The site on the anti-sigma regulatory factor from Eubacteriales posed a mixed chemical problem: its strands carried aliphatic side chains interspersed with acidic and neutral polar ones, with helical lysines close by. A nanobody had to cover the greasy patches without stranding the charged groups between them. All structures and binding changes described here were computed, and none was measured in the lab.

Target sequence: MKSADTVSLCIPLKAEYVSVVRLTASGVASRAGFDIDSIEDIKVALSEVLGKIIENQPSIDRINIDFVLQGDGISVNIDIPESIPDLFNNEEDKFALAIIKSLMDDMEMIRQDHIVITMVKKLGKAV

Starting nanobody: QVQLQESGGGLVQPGGSLRLSCAASGFTFGLHIMSWVRQAPGKGLEVVSDISTNGSTTYYADSVRGRFTISRDNAKNTLYLQMNSLKPEDTAVYYCAKDKIGIEGLDYGYRGPGTQVTVSS

Backbone model:
Amino acid sequence: MKSADTVSLCIPLKAEYVSVVRLTASGVASRAGFDIDSIEDIKVALSEVLGKIIENQPSIDRINIDFVLQGDGISVNIDIPESIPDLFNNEEDKFALAIIKSLMDDMEMIRQDHIVITMVKKLGKAV
Amino acid sequence: QVQLQESGGGLVQPGGSLRLSCAASGFTFGLHIMSWVRQAPGKGLEVVSDISTNGSTTYYADSVRGRFTISRDNAKNTLYLQMNSLKPEDTAVYYCAKDKIGIEGLDYGYRGPGTQVTVSS
Repeated sequence: MKSADTVSLCIPLKAEYVSVVRLTASGVASRAGFDIDSIEDIKVALSEVLGKIIENQPSIDRINIDFVLQGDGISVNIDIPESIPDLFNNEEDKFALAIIKSLMDDMEMIRQDHIVITMVKKLGKAV
Repeated sequence: QVQLQESGGGLVQPGGSLRLSCAASGFTFGLHIMSWVRQAPGKGLEVVSDISTNGSTTYYADSVRGRFTISRDNAKNTLYLQMNSLKPEDTAVYYCAKDKIGIEGLDYGYRGPGTQVTVSS
């Protein structure tokens, strides 16, 4: 497979819309073949990340989230068109970061006048 | 096994150009942020540029902004760095890197062996 399937959301950046992101993640990850435990891991990681973004009170109204399905995994890409210098870059966020890293196989970030957070979950090996 | 192999380095005069490539294997390349980092003689690692999974978001160190361009081809599992208007201070070993947050701060989980870029009269 040379291209990836992408499911994109643009939702209001409000706590009440986290459930929409979680439902979308469940549907996408299920179609990709993730088991229930892995789907729950993805949903919890999303809740942690979105919660921290909302706590930082960015000025943006909406947030873009892309679910990329390719090869043996899924990446969840959160694009914040605003600088948040302290996000996952301070003592108070260490616990949340540790939770996310325990649930996802990788977590990656670009920081400048624009933030992209990428979380990766890989499918397990066949038995 | 994650494998990253850089190429395209060499000796070039100030003002010249080089294009670096990084061939990636052993992981699903399109799911990951990728980076170029460099180490000048006697210096620590410096992030040169980052690129998001689909290429839409990039970061450049101030010292290279406007002169260097990062790109990726996810169909070919290849990361690129176009380096224009090269200066002697760009002399370094350039590494392709994966897992940007990494372990312990600036450390990346995986880097290639690097490619030498030397800018000299």

In the starting model, CDR1 laid Leu31, His32 and Ile33 against the target's strands, CDR2 reached target Asn77, Ile110 and the loop around His114, and Asp99 of CDR3 sat near target Asp106 and Glu108. Each variant was compared with the reference, the best design up to that point.

Under S52Y/I101F, interaction with the target was predicted to be strongly disfavoured. Binder Ser52 in CDR2 had only grazed target Ile110 and Val116, as had Ile101 in CDR3 with target Lys101, Met107 and Met109. The variant could not be placed reliably, so it remained an inference that one or both aromatic rings lacked room.

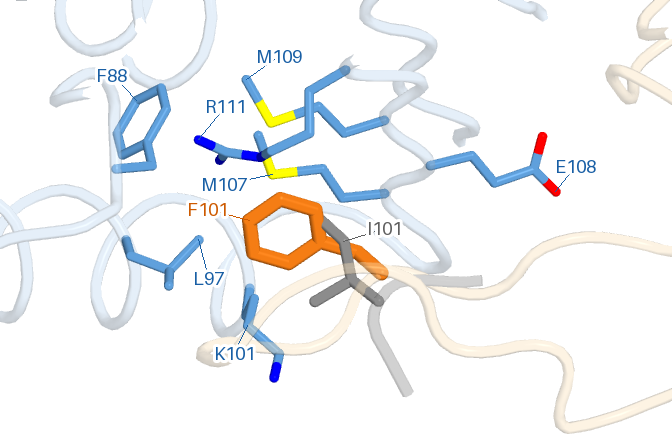
I101F beside target Leu97, Met107 and Met109, with the old side chain in gray, the new one in orange and target residues in blue. These views use one predicted model apiece and draw its polar contacts as dashes; the text counts only contacts that most of the models share.

The binder was altered by T28Q/N54K, and its modelled grip was thereby greatly loosened. Thr28 in CDR1 had rested against target Gln70 and hydrogen-bonded to Asp72, while Asn54 in CDR2 had scarcely reached target Asp66. No dependable complex emerged. The longer glutamine may have overshot a bond suited to threonine's hydroxyl, but the lysine could also have been responsible.

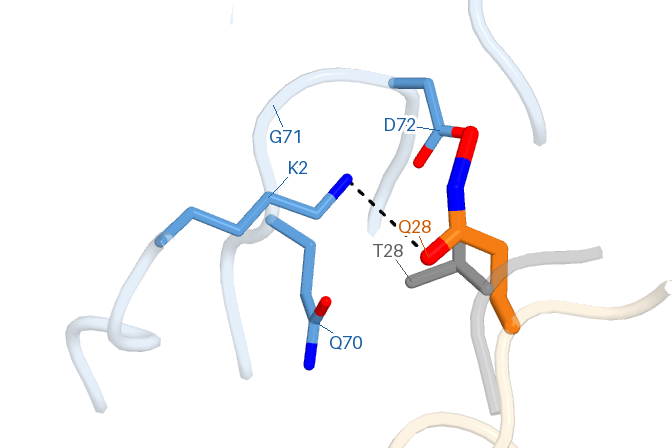
T28Q near target Gln70, Gly71 and Asp72.

For T53N/K100Q, predicted binding improved, and this variant became the reference. In CDR2, Thr53 had hydrogen-bonded to target Asn77, whereas the amide of Asn53 reached both Ser75 and Asn77. Binder position 100 in CDR3 made only light contact before and after, but its neighbours gained: Lys98 formed a salt bridge with target Glu108, and binder Ile101 met target Leu97 and bonded through its backbone to target Lys101. Binder Asp99 also no longer lay close to target Asp106. Either mutation could have supplied the benefit.

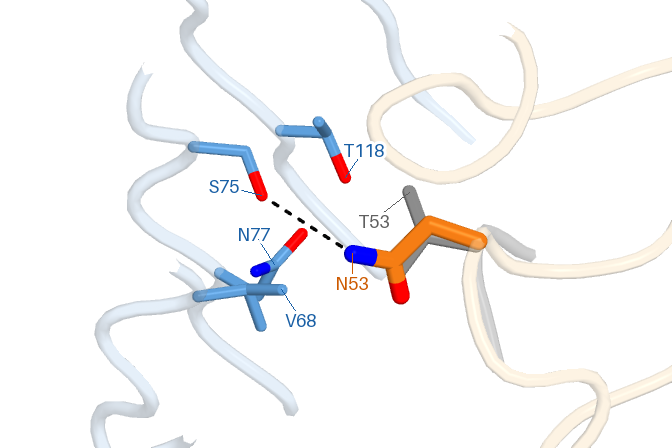
T53N among target Val68, Ser75, Asn77 and Thr118.

With G30L/H32N, the computed hold on the target loosened sharply, leaving no trustworthy pose. In CDR1, Gly30 had just brushed target Gln70, while His32 had lain against target Asp106, Glu108 and Val120 and hydrogen-bonded to Glu108. Asparagine perhaps could not match the ring's combination of reach and packing, and replacing glycine may have strained the loop.

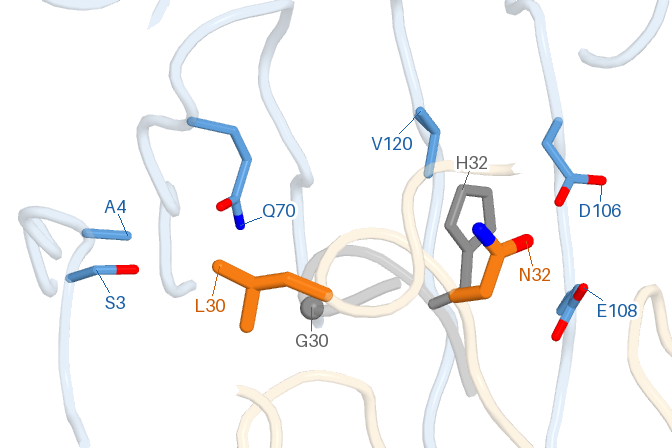
G30L/H32N with target Gln70, Asp106, Glu108 and Val120.

H32Q/I51L was expected to weaken the complex severely, and again the binder's position was uncertain. Ile51 in CDR2 had hardly touched target Ile110, so suspicion fell on the loss of binder His32 and its bond to target Glu108. Both amide replacements had now fared badly, which suggested a need for the imidazole, although neither was tested alone.

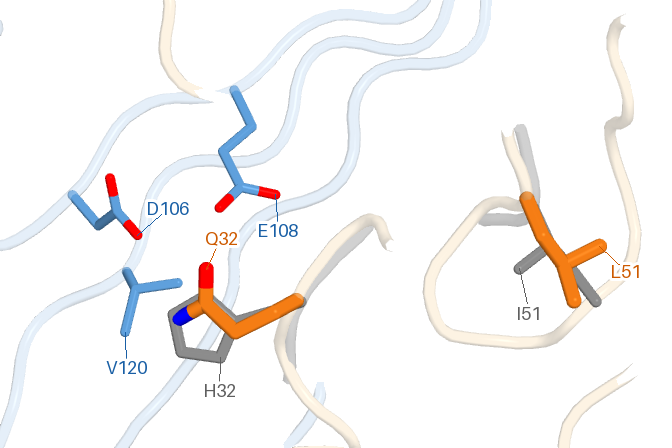
H32Q/I51L with target Asp106, Glu108 and Val120.

Against the target, N53P/G105R made for a worse predicted binder. Binder Pro53 touched target Thr118 but gave up the asparagine's bonds to Ser75 and Asn77. In CDR3, Arg105 lay against target Arg111, where glycine had made no lasting contact. The lost bonds and the pairing of positive charges plausibly outweighed a new backbone bond from binder Leu31 to target Ser75.

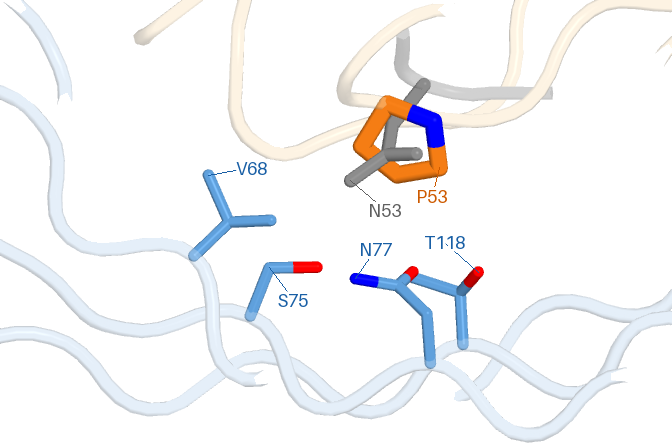
N53P near target Ser75, Asn77 and Thr118.

Under D99G/I103W, the modelled interaction was strongly favoured, and both CDR3 mutations entered the reference. Binder Asp99 had held a negative charge near target Glu108, whereas Gly99 merely skimmed Met107 and Glu108. Binder Trp103 leaned on target Lys94, as isoleucine had. Hydrogen bonds appeared from binder Gln100 to target Asp106 and from the binder's Leu31 backbone to target Ser75. Relief of repulsion was a likely cause, though the broad indole may also have covered the lysine better.

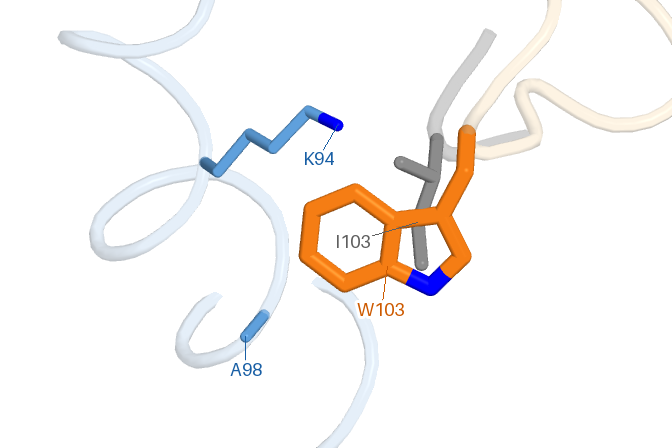
I103W beside target Lys94 and Ala98.

The mutations L31Y/I51Y greatly loosened the binder's predicted grip. Binder Leu31 had occupied a patch including target Val68, Ile74 and Val120. Tyr31 kept that packing and added hydrogen bonds to target Asp72 and the backbone of Gln70 and Gly73, while binder Tyr51 lost only a marginal touch on target Ile110. These contacts did not explain the result; the bulkier residue at 51 may have disturbed the nanobody itself.

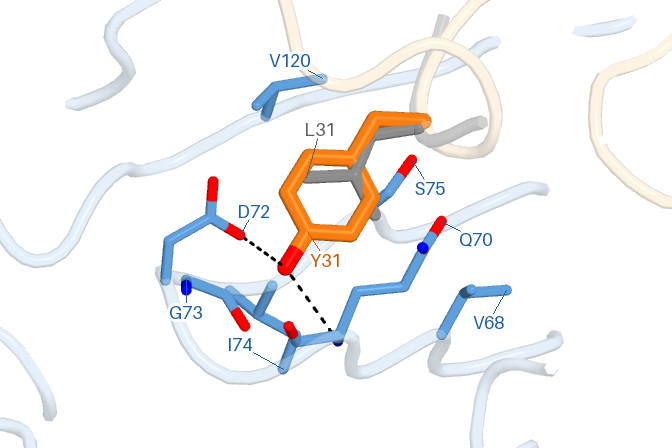
L31Y among target Val68, Gln70, Asp72, Gly73 and Val120.

For G99L/I101V, computed binding improved, and the pair was carried forward. Binder Leu99 touched the target as lightly as glycine had. Binder Val101 retained isoleucine's packing against target Leu97, Met107, Glu108 and Met109, along with its backbone bonds to target Lys101 and Met107. The gains lay further along CDR3, where Asp107 formed a salt bridge with target Arg111 and Tyr108 hydrogen-bonded to target Lys101. This suggested an indirect effect on the loop's shape.

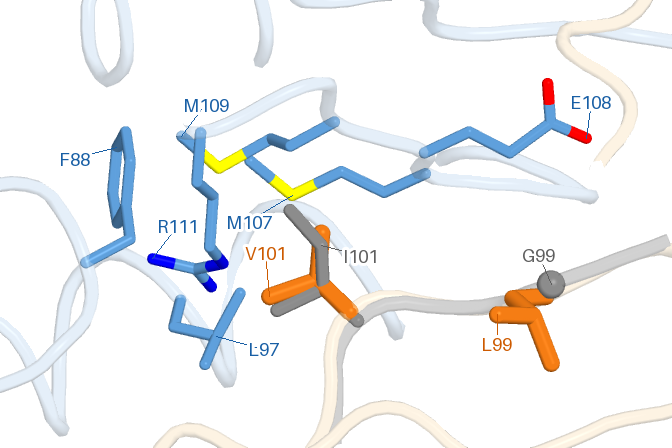
G99L/I101V with target Leu97, Met107, Glu108, Met109 and Arg111.

With Q100K/V101F, the modelled hold became far weaker. Binder Lys100 lost glutamine's hydrogen bonds to target Asp106 and the Met107 backbone. Binder Phe101 reached additional target residues, Phe88 and Arg111, yet the salt bridges of binder Lys98 and Asp107 and the bond from binder Tyr108 disappeared. Extra packing apparently did not repay the disruption of CDR3's polar network.

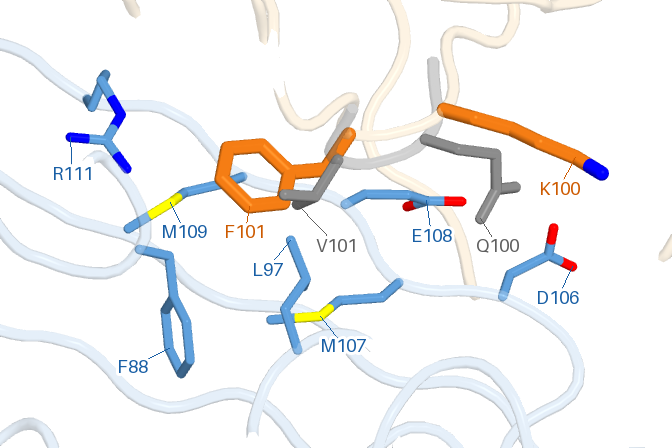
Q100K/V101F with target Phe88, Asp106, Met107 and Arg111.

N53L/Y59E was expected to weaken the complex greatly, and gave no credible binding arrangement. In the reference, binder Asn53 by then made only glancing contacts, but Tyr59 in CDR2 spread across target Ile110, Gln112, Asp113 and His114, bonding to the histidine's side chain and backbone. Glutamate presumably sacrificed that aromatic surface and brought an acid near target Asp113.

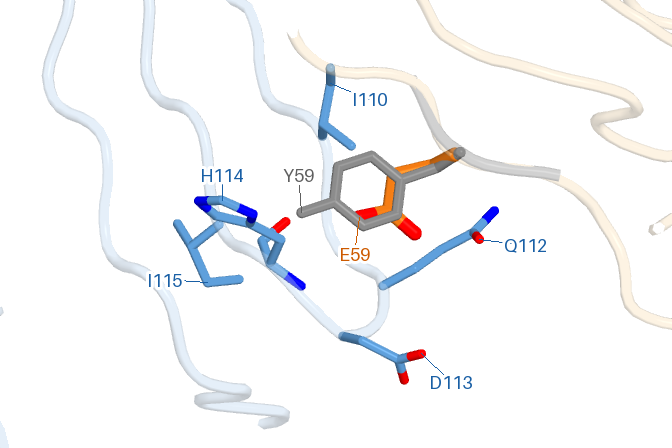
Y59E, laid onto the earlier design's pose, beside target Ile110, Gln112, Asp113 and His114.

Q100E/W103I made for about the same predicted binding, and the reference was retained. Binder Glu100 kept the bond to the target's Met107 backbone and gained a salt bridge with target Lys101, but faced like charges at Asp106 and Glu108. Binder Ile103 traded target Lys94 for Ala98 and Lys101 while keeping Leu97, and binder Glu104 paired with target Lys94. Gains and costs seemed to cancel.

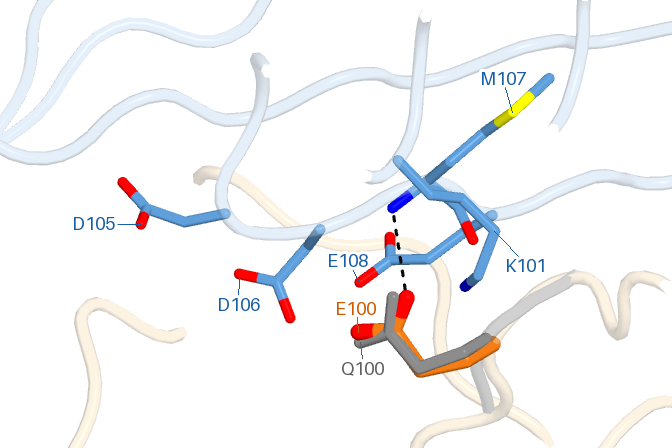
Q100E near target Lys101, Asp106, Met107 and Glu108.

Under T28D/Q100K, the computed interaction was heavily disfavoured. Binder Asp28 stayed against target Gln70 but bonded to the backbone of Asp72 instead of its side chain. Binder Lys100 again forfeited glutamine's bonds, and the links from binder Asp107 and Tyr108 vanished. The recurrence implicated lysine, although an acid beside target Asp72 may have added to the cost.

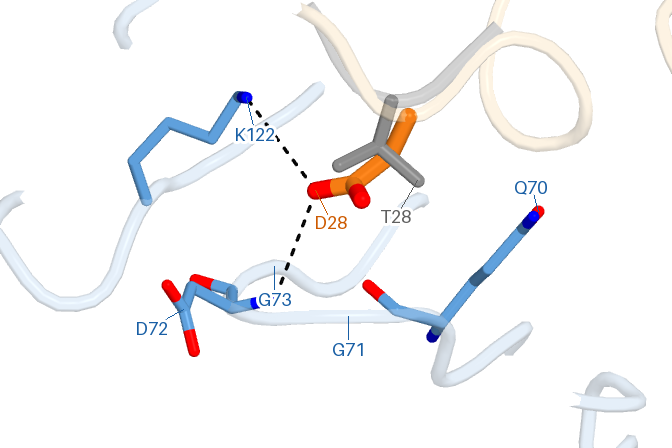
T28D beside target Gln70, Gly71 and Asp72.

The binder was altered by Y59T/V101Q, which loosened its predicted grip. Binder Thr59 still touched target Ile110 and Gln112 but no longer reached Asp113 or His114. Binder Gln101 preserved the backbone bonds and added hydrogen bonds to target Arg111 and the Phe88 backbone, while binder Asp107 and Tyr108 lost their partners. The new bonds may simply have displaced existing ones, leaving the missing ring uncompensated.

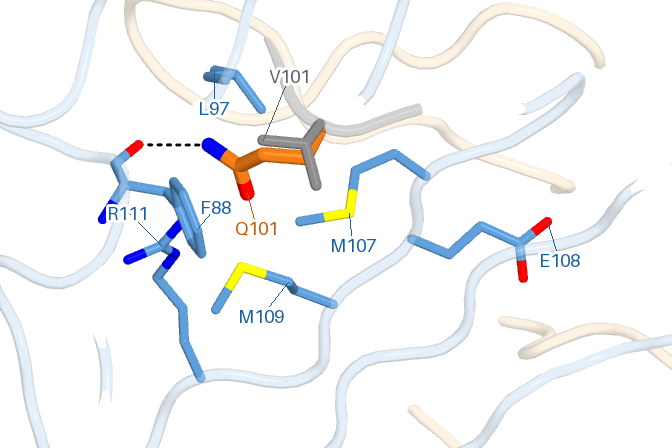
V101Q among target Phe88, Leu97, Met109 and Arg111.

For S52M/T57V, modelled binding deteriorated steeply. Thr57 in CDR2 had hydrogen-bonded to target Asp79 and lain against His114 and Val116; valine, similar in shape but lacking the hydroxyl, kept no stable contact. Binder Met52 reached target Asn77, where serine had grazed Ile110. New contacts from binder Asn53 and Thr58, with losses at Ile33, Gln100 and Tyr108, suggested that a shift in CDR2 had spread across the interface.

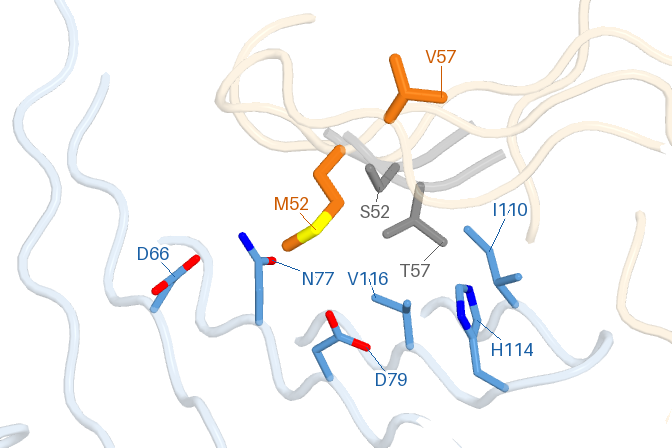
S52M/T57V with target Asn77, Asp79, His114 and Val116.

The best design overall carried T53N/D99L/K100Q/I101V/I103W. It had a confidently modelled interface and was predicted to bind far better than the start.

Final nanobody: QVQLQESGGGLVQPGGSLRLSCAASGFTFGLHIMSWVRQAPGKGLEVVSDISNNGSTTYYADSVRGRFTISRDNAKNTLYLQMNSLKPEDTAVYYCAKLQVGWEGLDYGYRGPGTQVTVSS

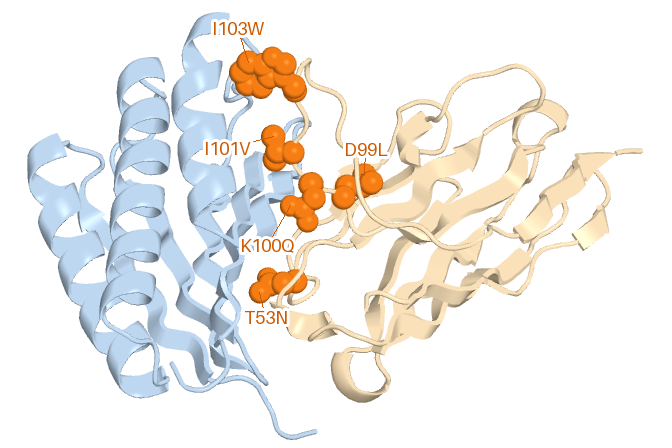
The whole final complex, with the target in pale blue, the binder in pale orange and side chains differing from the start as orange spheres.

Because mutations came in pairs, preferences at single positions remained inferences. In CDR1, the predictions favoured a short hydroxyl at 28 for target Asp72, aliphatic Leu31 and Ile33 against the strands, and histidine at 32 for target Glu108. In CDR2, they favoured a small residue at 52, asparagine at 53, threonine at 57 for target Asp79, and tyrosine at 59 across the target's His114 loop.

In CDR3, they favoured an uncharged residue at 99, glutamine at 100 and a compact aliphatic side chain at 101, whose backbone paired with target Met107. Position 103 suited a hydrophobic group against the target's helix, and isoleucine there was tolerated together with glutamate at 100. Binder Lys98, Asp107 and Tyr108 completed the polar network. The predictions argued against an acid at 99, lysine at 100, phenylalanine at 101 and replacement of binder His32 or Tyr59, and against larger side chains that won local contacts at that network's expense.